# Changing a minibinder against a Bacillales immunity protein

The target is an Immunity protein 30 domain-containing protein from Bacillales.

Target sequence: MDFNEGISTLYKMRFLENEGDDIEVFESILNELANKGTNDIIPDLCIIFDDDIAEPSAGDYLIETIFYIAEHSGREEGLYKLAISIPKMLPHAEFWAERIHRTLLHSKGLVVSYMNVLENINNSTKQIIKGILLEIREDDPDLYLEKVNSILEKL

Starting binder, the first parent: MKEELKKAKLRLLILQILEVIHKQIKEALKSENPKEKIEEIEKKFGEAYELIKEIGFEEFIEKYPDEYEFYIEVMKKFKKLLELLQ

Folding the sequences together gives this model.
């Protein structure tokens, strides 16, 4: 499959506004990308997010596709590609950047890997991700305080 | 692939529900009508339970042990809430 064609199609149909746009087609393309893709496509997948995505479940499927690719293609490398792509999602996909991090915080293995990744990214990107984590911590401290603080110690 | 991603999406829905429940437990402690809040929480636990059942409980625990731990943690907090309000 031509990854560029698949990603371009997802990008064009993400708002489900045009004739033929269908959540099942969106998910079907993601299934093919997850099956055949490597970590190299994660930055391109991150570009698809937009806070105006019509179906929240489409964004969730996209998140899970990214994590699936990372897990099968090299977790830390995949999370690195994700981390360096976060700035490109702002401000138009701020909700999704935050939701990616909320999802990650509920997995001990992903948190450990992400801490290692964040030690090795540039300071500008670190500060952006730190801001996202601080917002999550403030939203529900009883749930996120320890998880976020353990990551912040590496930043 | 298709089945794995569908189950992974269900995991995200379960996490979303549990995050809402976690906040609702805190709100119930401050509410003038805790009975209504308790009923809302019970309904959401039912929704989470049905999603976990759709994945399969053994598979959920095996594949998503951290998410299962969170589910149990939230259940324990709810039980504690019920004891405090009695």
């Amino acid at each position: 499959m031509d990854f560029n064609e698949g990603i371009s199609t997802l990008y064009k149909m993400r708002f489900l506004e045009n004739e033929g746009d269908d959540i099942e087609v969106f998910e079907s393309i993601l299934n093919e990308l997850a099956n055949k893709g490597t970590n190299d496509i994660i930055p391109d997948l991150c570009i698809i997010f937009d806070d105006d995505i019509a179906e929240p479940s489409a964004g969730d499927y996209l998140i899970e596709t990214i994590f699936y690719i990372a897990e099968h293609s090299g977790r830390e490398e995949g999370l690195y590609k994700l981390a360096i792509s976060i700035p490109k999602m702002l401000p138009h996909a701020e909700f999704w950047a935050e939701r990616i991090h909320r999802t990650l915080l509920h997995s001990k293995g992903l948190v450990v890997s992400y801490m290692n990744v964040l030690e090795n990214i540039n300071n500008s990107t670190k500060q952006i991700i730190k801001g996202i984590l601080l917002e999550i911590r403030e939203d529900d401290p009883d749930l996120y305080l320890e998880k976020v603080n353990s990551i912040l110690e590496k930043l | 692939m298709k089945e794995e991603l569908k189950k992974a999406k269900l995991r995200l829905l379960i996490l979303q529900i549990l995050e809402v429940i976690h906040k609702q437990i805190k709100e119930a402690l401050k509410s003038e009508n805790p009975k209504e809040k308790i009923e809302e929480i019970e309904k959401k636990f039912g929704e989470a339970y049905e999603l976990i059942k759709e994945i399969g409980f053994e598979e959920f625990i095996e594949k998503y042990p951290d998410e299962y731990e969170f589910y149990i943690e939230v259940m324990k907090k709810f039980k504690k809430l019920l004891e405090l309000l009695q």

All structures, and all effects of changes on binding, are computed rather than measured.

## M1->Q + K9->R

The binder's terminal M1 lies against target N31, A34, N35 and Y68, while K9, in helix 1, forms a salt bridge with target E27 and touches S57, D60 and Y61. Predicted binding is essentially unchanged, so the parent stays. Q1 hydrogen-bonds to target Y68, and R9 keeps the bridge while bonding to target N31 and T65. Packing lost nearby may offset these gains.

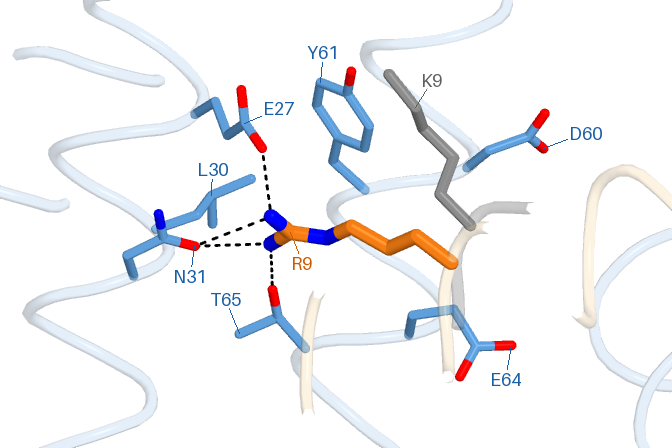
K9->R near target E27, N31 and T65, with the old side chain gray, the new one orange and target residues blue. These views use one predicted model apiece and draw its polar contacts as dashes; some don't hold up in repeat predictions, and the text doesn't count them.

## A8->S + K9->F

In helix 1, binder A8 rests against target E64, and K9 pairs with target E27. This mutant has reduced predicted binding. S8 hydrogen-bonds to target E64, while F9 keeps the lysine's packing but cannot form its salt bridge. Either change could be responsible.

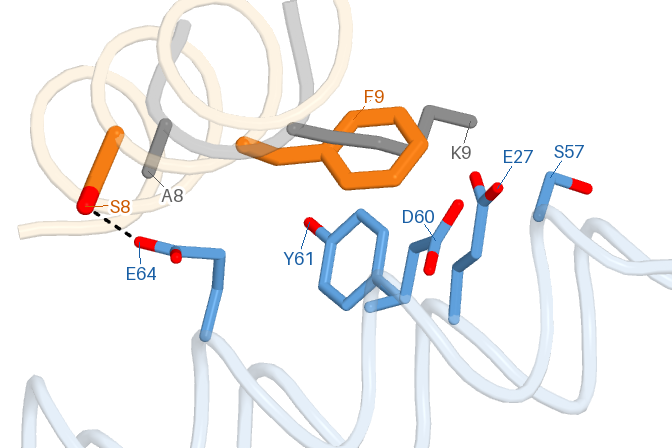
A8->S + K9->F near target E27, Y61 and E64.

## K26->Y

Farther along helix 1, binder K26 forms salt bridges with target D140 and D142. With tyrosine, predicted binding is reduced. Y26 finds no lasting partner, and binder K23 loses its bridge to target D139. This acidic patch probably favors a positive charge over a neutral ring.

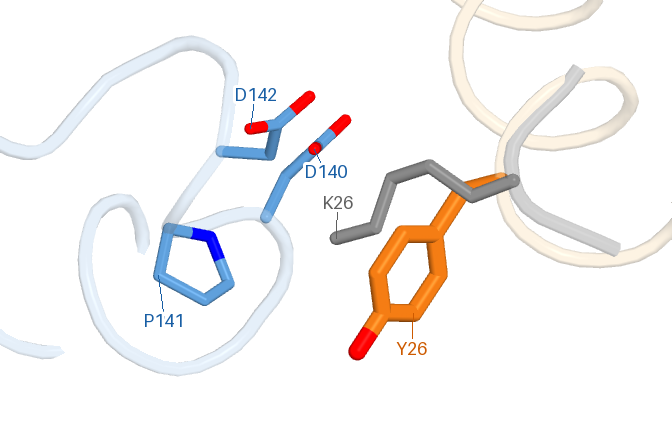
K26->Y near target D140, P141 and D142.

## L15->Y

Binder L15, midway along helix 1, contacts target H106. The change reduces predicted binding. Y15 keeps that contact and hydrogen-bonds to target K147, but binder L12 loses target I63 and E64, and binder E19 loses its bond to H106. The larger ring may disturb its neighbors' fit.

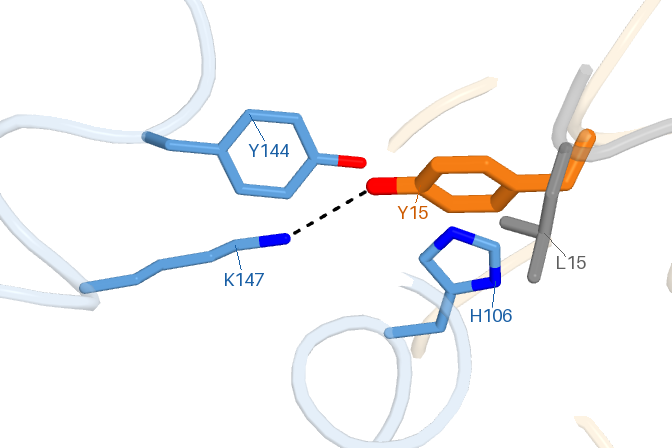
L15->Y near target H106, Y144 and K147.

## A8->G

This change removes the methyl group of binder A8, the residue resting against target E64. Predicted binding is greatly improved, and the mutant becomes the parent. G8 only grazes E64 and no new contact appears, so contacts alone do not explain the gain. Glycine usually costs helix stability, but here it may relieve crowding.

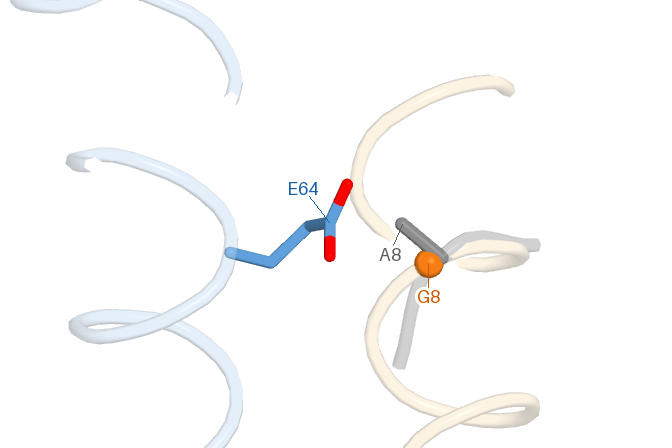
A8->G beside target E64.

## F70->S

From helix 4, binder F70 reaches target H106 and L143. Serine leaves predicted binding greatly reduced. S70 hydrogen-bonds to H106 but misses L143, and binder H22 and K23 lose polar links to the target's acidic patch. A small hydroxyl group apparently cannot replace the ring's broad nonpolar surface.

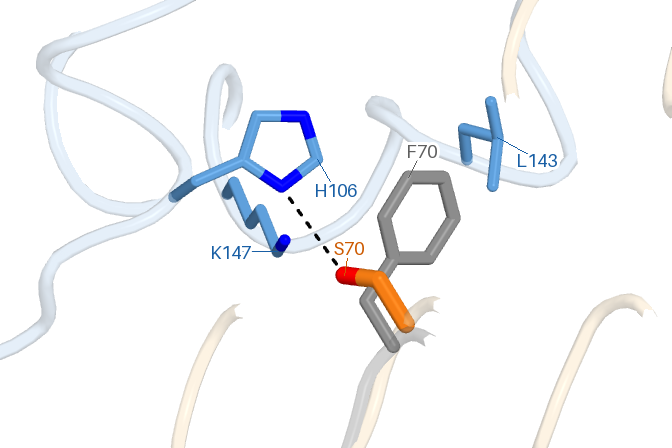
F70->S near target H106, L143 and K147.

## L15->I

Binder L15, which lies against target H106, is exchanged for its isomer. Predicted binding is about the same, and leucine is retained. I15 still touches H106, suggesting that a similarly sized aliphatic group suffices. Binder E19 trades its bond to H106 for a salt bridge with target R102.

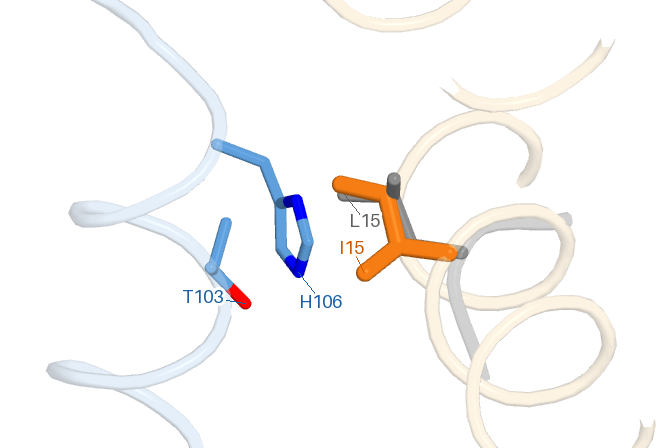
L15->I near target T103 and H106.

## G8->S

Binder G8 makes only glancing contact with target E64. When it becomes serine, predicted binding is greatly reduced. S8 hydrogen-bonds to E64, but binder L5, K9 and L12 each lose some packing. Glycine outperforms both alanine and serine, which suggests that close approach of the helix matters more than an added bond.

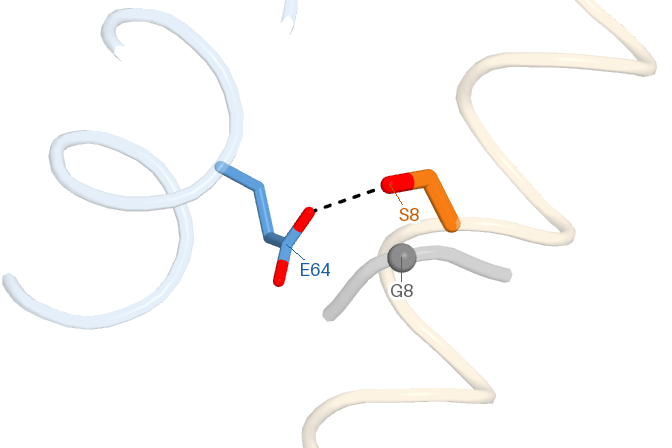
G8->S beside target E64.

## H22->K

Binder H22, in helix 1, hydrogen-bonds to target D140 and touches D142 and L143. The result is a large reduction in predicted binding. K22 keeps only the L143 contact, and binder K23 loses its bridge to target D139. Even beside acidic residues, histidine's shape and bonding geometry seem more useful than a positive charge.

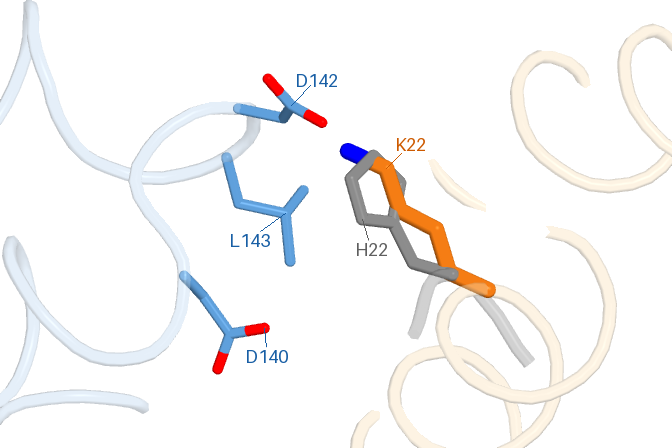
H22->K near target D140, D142 and L143.

## L12->I + E19->Y

In helix 1, binder L12 sits among target D60, I63 and T103, with a backbone hydrogen bond to R99. Binder E19 hydrogen-bonds to target H106 and Y144. Predicted binding is improved, and both changes join G8 in the parent.

I12 loses the backbone bond but adds contact with target E64. Y19 gives up the glutamate's bonds to lie against target R102, D140 and L143, hydrogen-bonding to D140. Its mix of ring surface and hydroxyl plausibly suits this partly polar site, although neither change is tested alone.

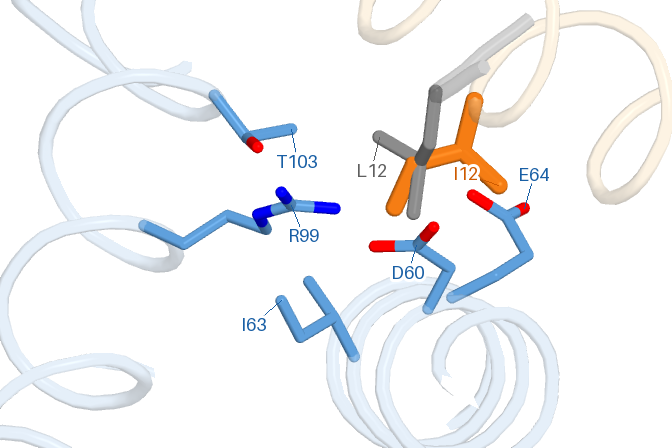
L12->I among target D60, I63, E64, R99 and T103.

## E67->S + F70->H

In helix 4, binder E67 just brushes target H106, while F70 covers target H106 and L143. Together the changes greatly reduce predicted binding. Neither new residue holds a contact, and the binder shifts on the target. Loss of phenylalanine is the likelier cause, given F70->S, but E67->S may contribute.

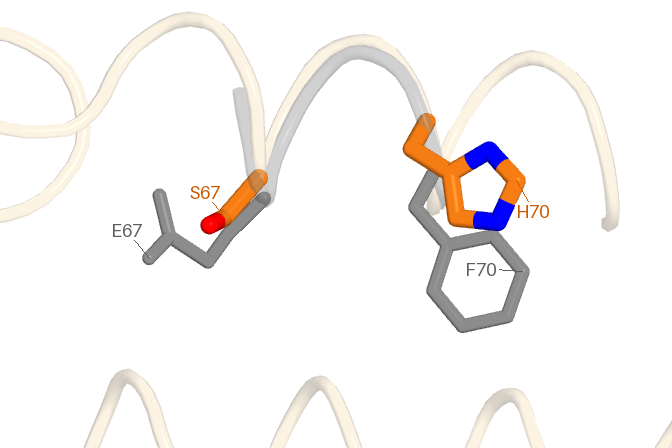
E67->S + F70->H, with the old binder laid onto the new pose and no target residue close enough to draw.

## L13->W

Binder L13, in helix 1, lightly touches target D60 and Y61. Predicted binding is greatly reduced by tryptophan. Despite its size, W13 merely skims D60. Binder M1 regains contacts, but polar links to target N31, H72 and K108 are lost, so the bulk may alter how the binder sits.

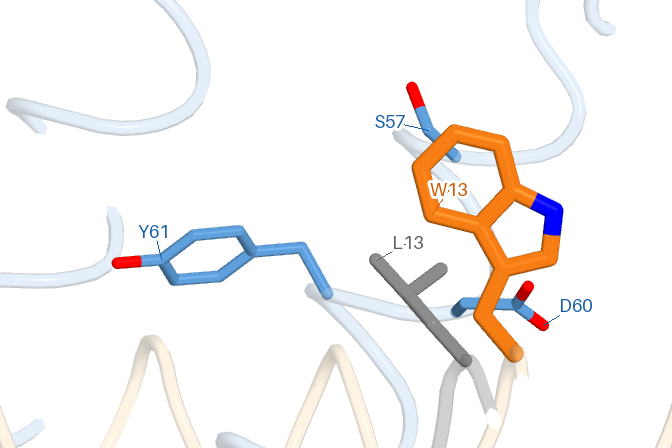
L13->W near target S57, D60 and Y61.

## M1->S + K2->D

In this parent, binder M1 has no stable partner and K2 scarcely reaches target N35. The mutant leaves predicted binding essentially unchanged and is not carried forward. S1 makes a backbone hydrogen bond with target Y68, and D2 bonds to N35. Such bonds at a chain end may gain little over bonds to water.

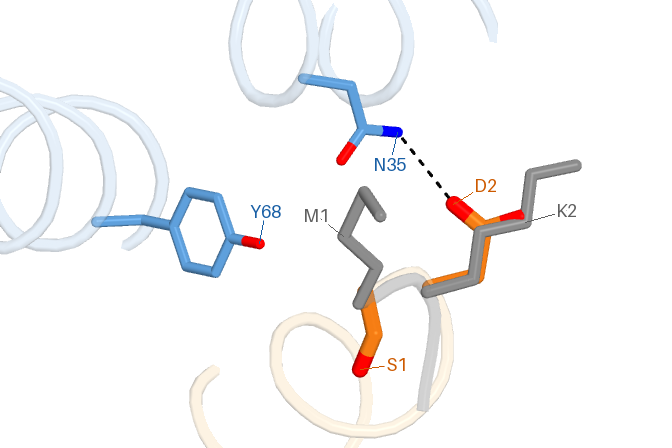
M1->S + K2->D near target N35 and Y68.

## Q16->H + K23->Y

In helix 1, binder Q16 touches target R99 and hydrogen-bonds to T103, while binder K23 forms a salt bridge with target D140. A large reduction in predicted binding follows. H16 bonds to R99 in place of T103, and Y23 makes no persistent contact. The lost charge echoes K26->Y, though either change may be costly.

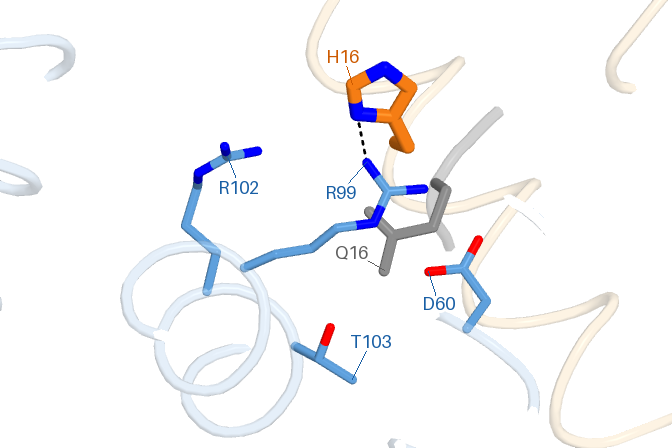
Q16->H near target R99, R102 and T103.

## K9->I + H22->M

Binder K9 now hydrogen-bonds to target N31 and lies along Y61 and E64. Binder H22 bonds to target D140 and touches L143. For this pair, predicted binding is greatly reduced. Both nonpolar replacements keep the packing but lose the hydrogen bonds, and binder K77 loses its bridge to target D142. These polar losses probably matter, but their shares cannot be separated.

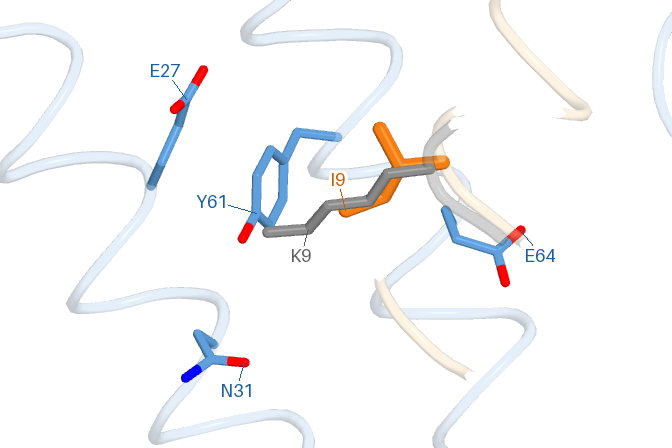
K9->I near target N31, Y61 and E64.

## M1->F

Binder M1, which has no settled target contact, becomes aromatic. Predicted binding is reduced. F1 rests against target N31 and N35, but hydrogen bonds from binder E4, K9 and Q16 to target H72, N31 and T103, respectively, disappear. Accommodating the ring may draw helix 1 away from better interactions.

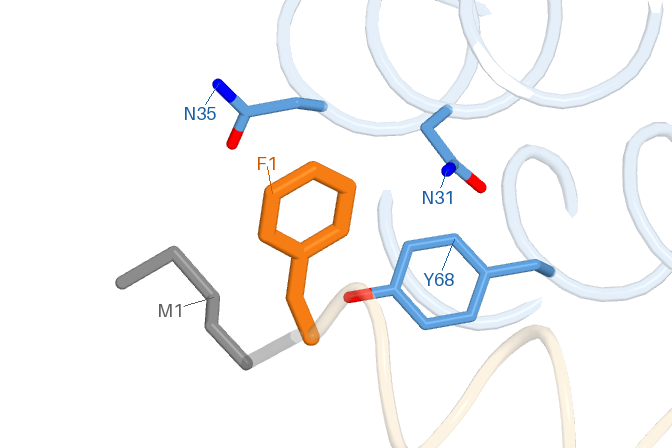
M1->F near target N31, N35 and Y68.

## The final design and what the target favors

The best design carries A8->G + L12->I + E19->Y. Its predicted binding is greatly improved over the start, and its interface is modelled with confidence.

Final sequence: MKEELKKGKLRILILQILYVIHKQIKEALKSENPKEKIEEIEKKFGEAYELIKEIGFEEFIEKYPDEYEFYIEVMKKFKKLLELLQ

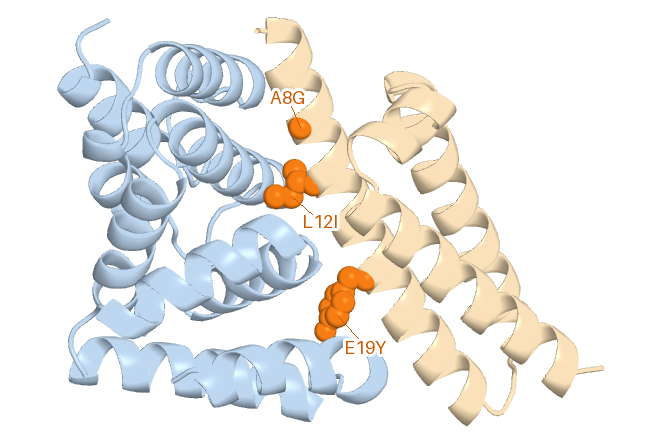
The final complex, with the target pale blue, the binder pale orange and side chains that differ from the start as orange spheres.

The predictions favor a binder whose helix 1 lies close to the target, with glycine at position 8 opposite target E64. Medium-sized aliphatic residues at binder positions 5, 12 and 15 supply packing, and I12 with Y19 is favored as a pair. On helix 4, phenylalanine is preferred at position 70, against target H106 and L143.

The target's acidic patch around D140 favors histidine at binder position 22 and lysine at 26, and probably at 23. A long, positive hydrogen-bond donor appears to suit position 9. Binder R11, D66, E69 and K77 also form modelled salt bridges, although their importance is untested.

The predictions disfavor even small side chains at binder position 8, large rings at 1, 13 and 15, polar replacements at 70, and loss of the lysines facing the acidic patch. Polar changes at the N-terminus are tolerated, but a new hydrogen bond there or elsewhere does not by itself improve predicted binding.